# Designing a minibinder for a DUF971 domain-containing protein

Target, a DUF971 domain-containing protein from the Bacteroidota/Chlorobiota group: MHPLNFEQPSPELLAIRWQDETTSTISTTLLRQHCPCTNCRSNAHLIPTNGRSLLTQSMTTIRELVLIGSRQLQIIWEDGHQWGLYSWEMLRTLADQKLPGPEPNPPRRGG

Starting minibinder, 74 residues: SRAEIEDAKRAMRWFLASMPEGSEELLRKFDRIVARPGLTERSFDDLLRAIPEPRQRETARVLVRELLRLIRAQ

The predicted pose of the binder on its target:
């Protein structure tokens, strides 16, 4: 299954139109949290448990998308991270996931 | 709050751990710094200087400022 097109409907979303005419939409936060590079995989236990928490905007802002051969997408992030190569299968799998439940941006007092 | 402060520390550790080289030394530097009382932005100068790529260094600086903001708001 090959992608036909990549676009961002907003800075926080990546949309993929597939060869079978379906469309996947994936949050950039989810993409960053599941970066498949060796270091990110080895340190996945450090990923913040709150999906909206303290990732900086630059860590979840895509600077560039690069097709690597016929099978992988390299995402170059605004914070300089660029070592994740995402397979088409991985992108489809991530598109089926939801973000972690919403967290209030300011914490509730007395909670 | 304390929970926000711990999330900010976790975000910094995750960011430092994602670097292709030297991540363990960077993590050790960060942990030593945050164990001290009276943190200021200058407390992190040696950590920031150890990050060679400018975009990554600037991201770390933003994370430091957010951590300090949360500490001061307590």
């Amino acid at each position: 299954m090959h992608p036909l097109n990549f676009e961002q409907p907003s800075p926080e979303l990546l949309a993929i139109r597939w060869q079978d005419e379906t469309t996947s939409t994936i949050s950039t936060t989810l993409l960053r949290q599941h970066c498949p590079c060796t270091n990110c995989r080895s340190n996945a236990h450090l990923i913040p448990t709150n999906g909206r928490s303290l990732l900086t905007q630059s860590m979840t802002t895509i600077r560039e998308l690069v097709l690597i051969g016929s099978r992988q997408l390299q995402i170059i992030w605004e914070d300089g991270h660029q070592w994740g190569l995402y397979s088409w299968e991985m992108l489809r799998t991530l598109a089926d996931q939801k973000l972690p439940g919403p967290e209030p941006n300011p914490p509730r007092r007395g909670g | 709050s304390r929970a926000e402060i711990e999330d900010a520390k976790r975000a910094m550790r995750w960011f430092l751990a994602s670097m292709p080289e030297g991540s363990e030394e960077l993590l050790r530097k960060f942990d030593r710094i945050v164990a001290r009382p009276g943190l200021t932005e200058r407390s992190f100068d040696d950590l920031l200087r150890a990050i060679p790529e400018p975009r990554q260094r600037e991201t770390a600086r933003v994370l430091v400022r957010e951590l300090l903001r949360l500490i001061r708001a307590q």

All structures and binding outcomes here are computer predictions, not measurements.

## Helix 1 and the target's Leu46 and Met59

Step 1. Is F15R predicted to disrupt association with the target, compared with the parent (the best design so far)?

Result: Yes, predicted association is severely disrupted. The binder's Phe15, on helix 1, rests against target Met59 and Asp79. With arginine there, no reliable pose emerges. Despite the acid nearby, the site probably needs a nonpolar surface to cover the methionine.

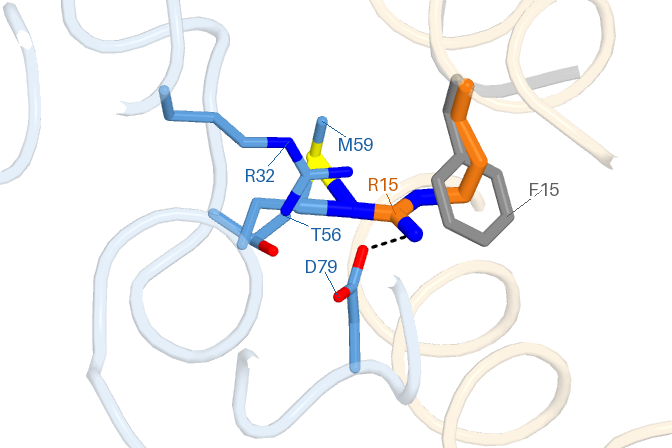
F15R beside target Arg32, Thr56, Met59 and Asp79, with the old side chain gray, the new one orange and target residues blue. The close-ups each come from a single predicted structure, whose polar contacts are dashed; only those that persist from model to model count as bonds in the text.

Step 2. Assume E4D and R10E are introduced. Is binding predicted to drop?

Result: Yes, it is predicted to drop. On the binder's helix 1, Glu4 only grazes target Leu54, while Arg10 lies against target Leu46. The variant has no dependable pose. Reversing the charge at the closer contact is the likelier cause, but the changes are not separated.

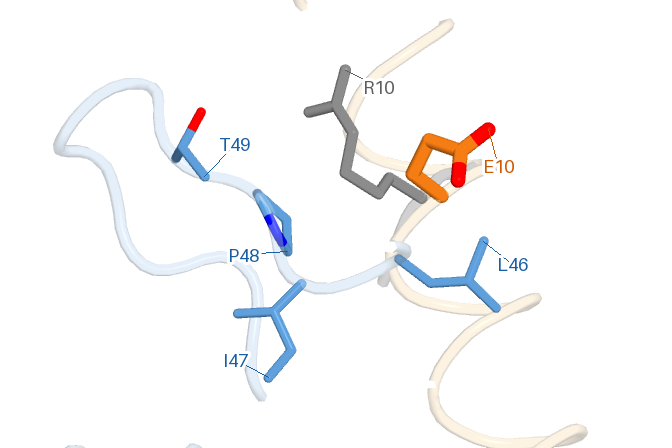
R10E near target Leu46, Ile47 and Pro48.

Step 3. Do R10K, F15A and E53R strengthen or weaken the modelled complex?

Result: They weaken it. The binder's Lys10 hardly reaches target Leu46, and Ala15 keeps target Met59 but gives up Asp79. Binder loop residue 53, formerly brushing target Gly80, now leans on Trp83. That gain apparently cannot offset the thinner packing along helix 1.

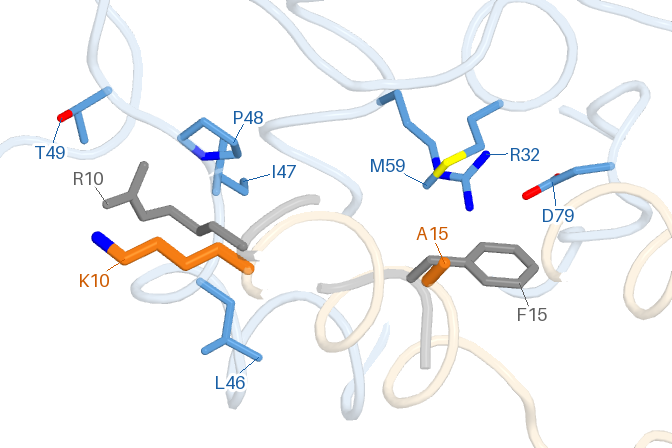
R10K and F15A with target Leu46, Pro48, Met59 and Asp79.

## Helix 4 and its partners on helix 1

Step 4. Is the E66K variant predicted to be the better binder?

Result: Yes, it is predicted better and becomes the parent. The binder's Glu66, on helix 4, has no lasting contact, whereas lysine donates a hydrogen bond to the backbone of target Leu55. A long, positive side chain plausibly suits the carbonyls of this target loop.

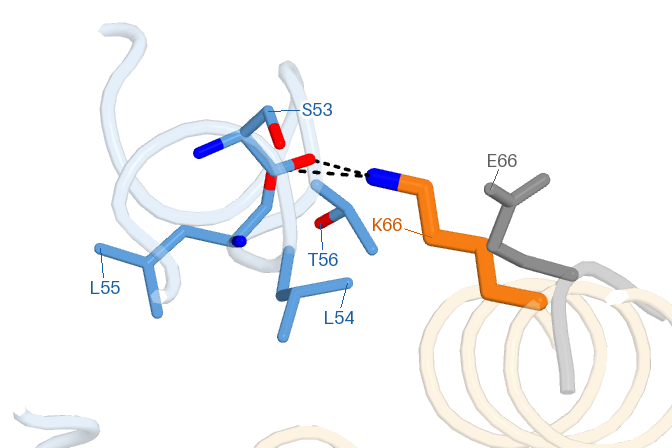
E66K beside target Leu54, Leu55 and Thr56.

Step 5. Is the combination of R10E, A11M and L63F neutral for predicted binding?

Result: No, it is highly detrimental in the model. The binder's Met11 spreads across the target loop from Ile47 to Leu55, and Phe63 adds target Met59. However, position 10 loses its hold on target Leu46 and its hydrogen bond to the His45 backbone. Binder Trp14 and Phe15 also leave target Arg32 and Asp79, respectively, so the added bulk may displace existing contacts.

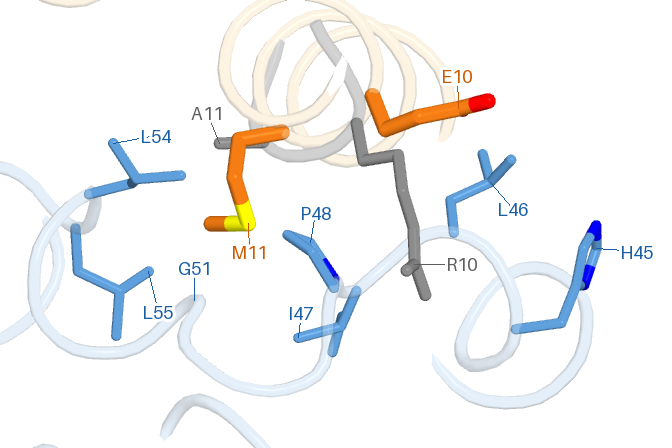
A11M and R10E with target His45, Leu46, Pro48 and Leu54.

Step 6. I'm curious: do W14G and T59L leave the target more firmly bound in the model than the parent does?

Result: No, it is predicted to be held far less firmly. The binder's Trp14 normally nestles among target Arg32, Gln33, Leu46, Ile47, Leu55 and Met59, while binder Thr59 hydrogen-bonds to target Ser58. The variant adopts another pose, with Gly14 skimming target Gln72 and Leu59 skimming target Leu67 and Gly69. Losing both a large anchor and a polar contact probably unseats it.

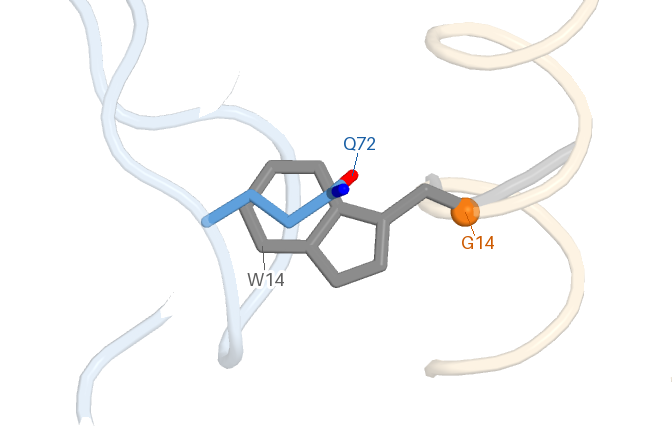
W14G near target Gln72, with the old binder laid onto the new pose.

Step 7. Are F15Y and Q56M predicted to disrupt association?

Result: Yes, predicted association suffers. The binder's Tyr15 keeps the phenylalanine's packing and adds a hydrogen bond to target Asp79. Binder Met56, on helix 4, preserves the backbone bond to that aspartate. Yet neighbouring Arg55 stops packing against target Arg63 and Gly80, which may outweigh the gain.

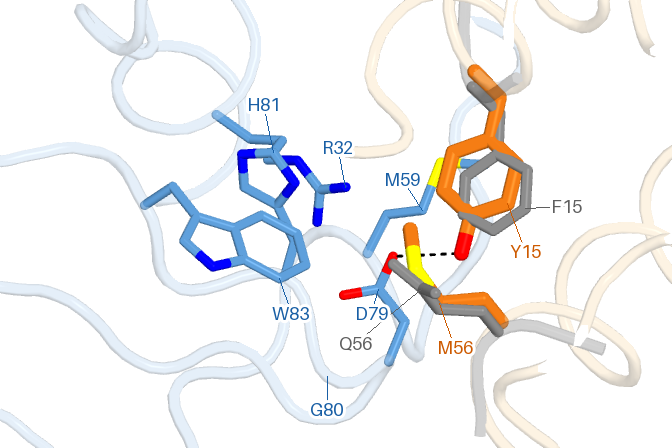
F15Y and Q56M around target Met59, Asp79, Gly80 and Trp83.

Step 8. Assume T59D and V62Q are introduced. Is binding predicted to drop?

Result: Yes, it is predicted to drop sharply. The binder's Thr59 sits against target Thr56, Met59 and Asp79, and binder Val62 also touches Thr56. The variant cannot be placed reliably. An acid beside target Asp79 would be expected to repel it, and glutamine may be a poor substitute for the compact valine.

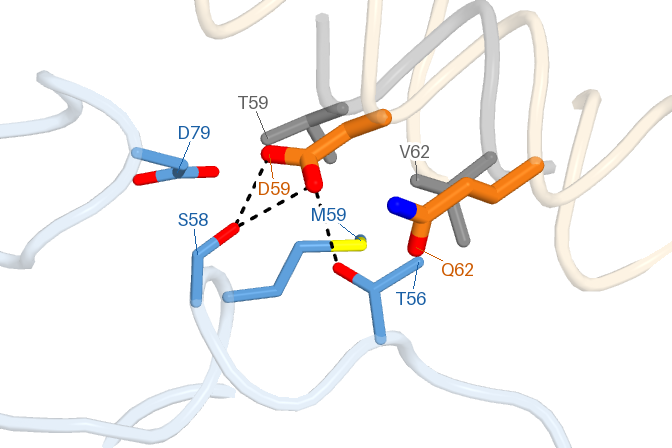
T59D and V62Q facing target Thr56, Ser58, Met59 and Asp79.

Step 9. Do A11V, F15Y and T59N strengthen or weaken the modelled complex?

Result: They strengthen it, and all three are carried forward. The binder's Val11 packs against target Pro48 and Leu54, which alanine only brushed, and Tyr15 bonds to the backbone of target Asp79. Binder Asn59 keeps the hydrogen bond to target Ser58 and adds one to Thr56. A neutral amide seems suited to these hydroxyl-bearing residues, though the credit cannot be divided.

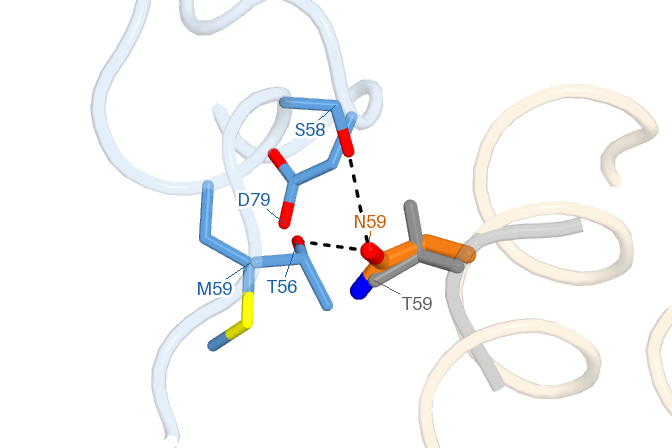
T59N among target Thr56, Ser58, Met59 and Asp79.

## Around the target's Asn39 and Asp79

Step 10. Is the variant with R10F and Y15T predicted to be the better binder?

Result: No, it is predicted worse. The binder's Phe10 covers target Leu46 and Pro48 much as arginine does. Thr15, however, loses target Asp79 and scarcely meets Met59, suggesting that it is too small or polar to cover the methionine.

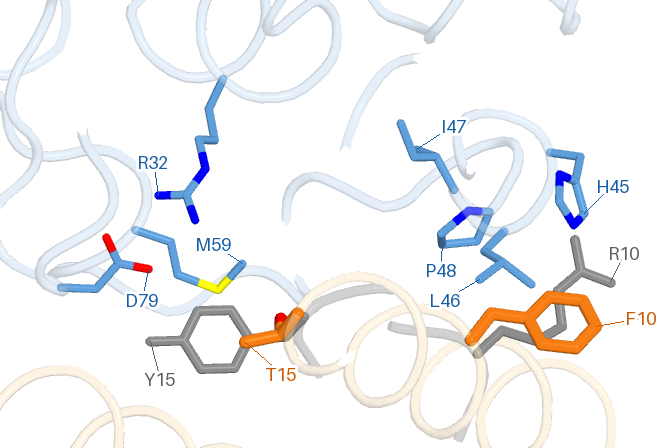
R10F and Y15T with target Leu46, Pro48, Met59 and Asp79.

Step 11. Is the combination of R13W, S18Y and P20R neutral for predicted binding?

Result: No, predicted binding falls steeply. The binder's Trp13 stays marginal at target Leu46, Tyr18 gains packing and a hydrogen bond at target His81, and Arg20 retains target Trp83. Meanwhile binder Ala17 leaves target Asn43, and Met19 loses its backbone bond to target Asn39. Added bulk or the lost proline may reshape the turn after helix 1.

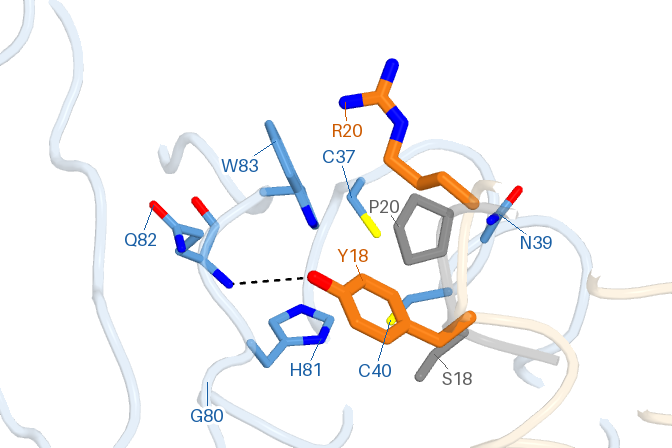
S18Y and P20R near target Asn39, His81 and Trp83.

Step 12. I'm curious: do A17G and R55E leave the target more firmly bound in the model?

Result: No, the predicted hold is much looser. The binder's Gly17 trades packing on target Asn43 for a backbone hydrogen bond. Binder Arg55 forms a salt bridge and a hydrogen bond with target Glu78, and glutamate loses both. Although target Arg63 is close, the acidic Glu78 and Asp79 appear to set the charge preference.

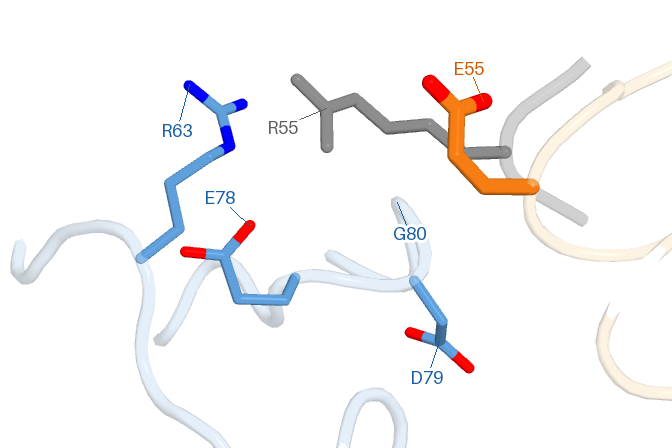
R55E facing target Arg63, Glu78, Asp79 and Gly80.

Step 13. Are E4L and Q56M predicted to disrupt association?

Result: No, predicted association is promoted, and both changes enter the parent. Binder position 4 still only grazes target Leu54. Binder Met56 packs against target Gly80 and Trp83 and restores the backbone bond to Asp79 lost in step 9. Its flexible, nonpolar chain plausibly suits the tryptophan ring, but Q56M also appears in the weaker step 7 variant, so context seems to matter.

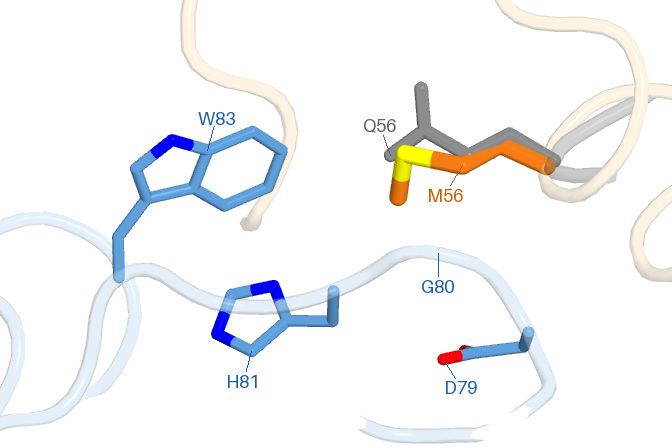
Q56M beside target Asp79, Gly80 and Trp83.

## Both helices around the target's Thr56 and Met59

Step 14. Assume D7E and V62Y are introduced. Is binding predicted to drop?

Result: Yes, it is predicted to drop. On the binder's helix 1, residue 7 moves from target Pro48 to Asn50 and Leu54, bonding to the Asn50 backbone. Binder Tyr62 touches target Thr56, as valine does. Nearby contacts are both gained and lost, and they do not clearly explain the decline.

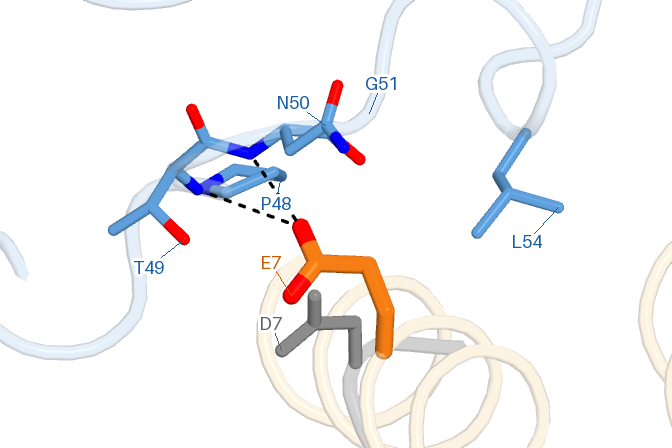
D7E near target Pro48, Asn50 and Leu54.

Step 15. Do S18E and K66I strengthen or weaken the modelled complex?

Result: They weaken it greatly. Where serine makes only light contact, the binder's Glu18 gains a salt bridge to target Arg32 and a hydrogen bond to His81, but approaches the like-charged Asp79. Binder Ile66 gives up the lysine's current packing on target Leu54. Repulsion, the loss of the lysine favored in step 4, or both could be responsible.

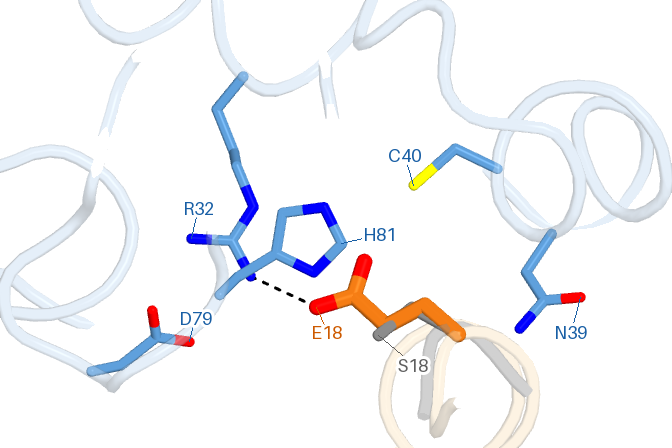
S18E among target Arg32, Asp79 and His81.

Step 16. Is the variant with V11P and N59I predicted to be the better binder?

Result: No, it is predicted far worse. The binder's Val11 lies against target Pro48 and Leu55, and Asn59 bonds to target Thr56 and Ser58. The variant yields no trustworthy pose. Proline probably distorts helix 1, and isoleucine cannot make those side-chain hydrogen bonds.

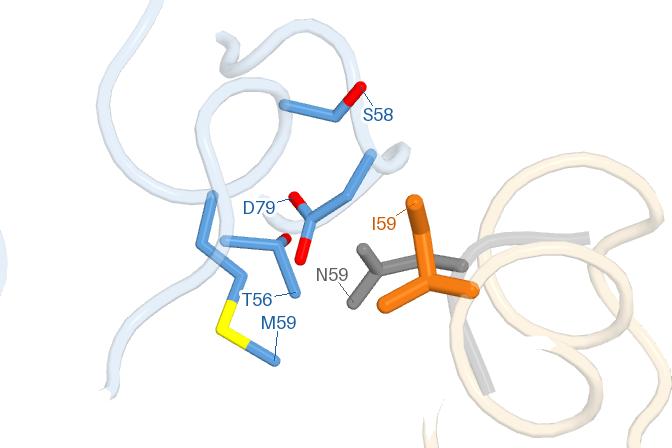
N59I facing target Thr56, Ser58, Met59 and Asp79.

Step 17. Is the pairing of P20M and L63I neutral for predicted binding?

Result: No, it is predicted to be very damaging. The binder's Met20 leaves target Trp83, and Ile63 keeps target Thr56 but loses Met59. As in step 11, binder Met19 loses its backbone bond to target Asn39, hinting that Pro20 holds this loop in shape.

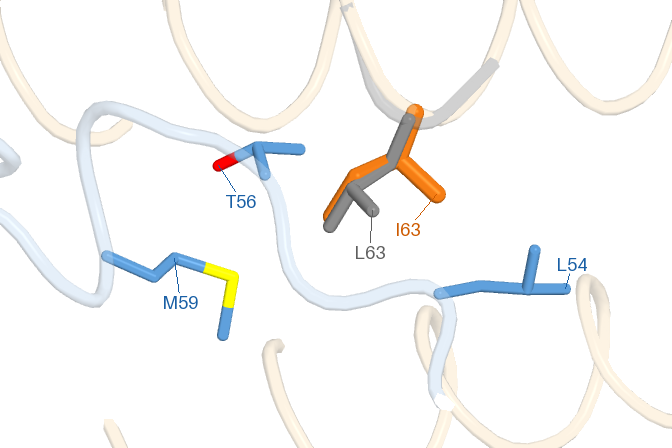
L63I near target Leu54, Thr56 and Met59.

Step 18. I'm curious: do Y15I and E53D leave the target more firmly bound in the model?

Result: Yes, it is predicted to be held more firmly, and both changes are kept. The binder's Ile15 drops target Asp79 but stays on Met59, while Asp53 comes lightly against target Asp79 and Gly80. Binder Val11, Arg13 and Trp14 gain target Met59, Leu46 and Cys40, respectively, though Arg10 and Trp14 shed other contacts. A compact nonpolar residue may let helix 1 settle differently.

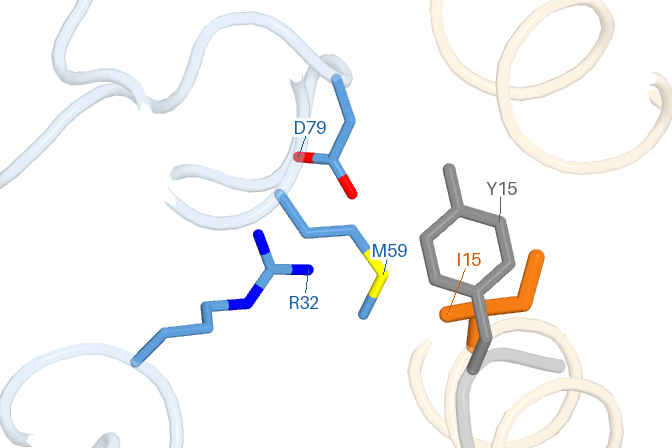
Y15I beside target Arg32, Met59 and Asp79.

## What the predictions favor

The best design comes from step 18 and carries E4L, A11V, F15I, E53D, Q56M, T59N and E66K. It is predicted to bind far better than the start, with a confidently modelled interface.

Final design: SRALIEDAKRVMRWILASMPEGSEELLRKFDRIVARPGLTERSFDDLLRAIPDPRMRENARVLVRKLLRLIRAQ

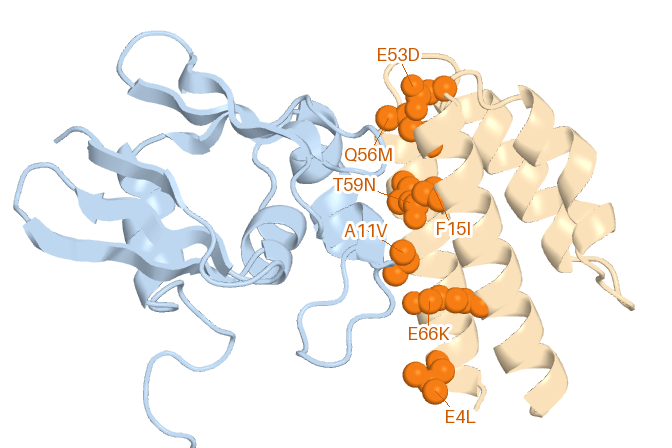
The final complex, with the target pale blue, the binder pale orange and side chains that differ from the start as orange spheres.

Most changes are tested in groups, so these preferences are largely inferred. On the binder's helix 1, the predictions favor Trp14 as an anchor among target Arg32, Cys40, Leu46, Ile47, Leu55 and Met59. They also favor Arg10 against target Leu46, valine at 11 against target Pro48, and a substantial hydrophobic residue at 15 over target Met59. Beyond these, the binder keeps a small Ser18 near target Asn39 and Pro20 on target Trp83.

On helix 4, they favor Arg55 paired with target Glu78, Met56 against target Trp83, and a neutral hydrogen-bonding residue at 59 for target Thr56 and Ser58. Binder Val62 and Leu63 cover Thr56. Lys66 helps when changed alone, although it has no steady contact in the final model.

The predictions disfavor acids at binder positions 10, 18, 55 and 59, arginine or small residues at 15, purely hydrophobic residues at 59, proline within helix 1, and the loss of Trp14 or Pro20.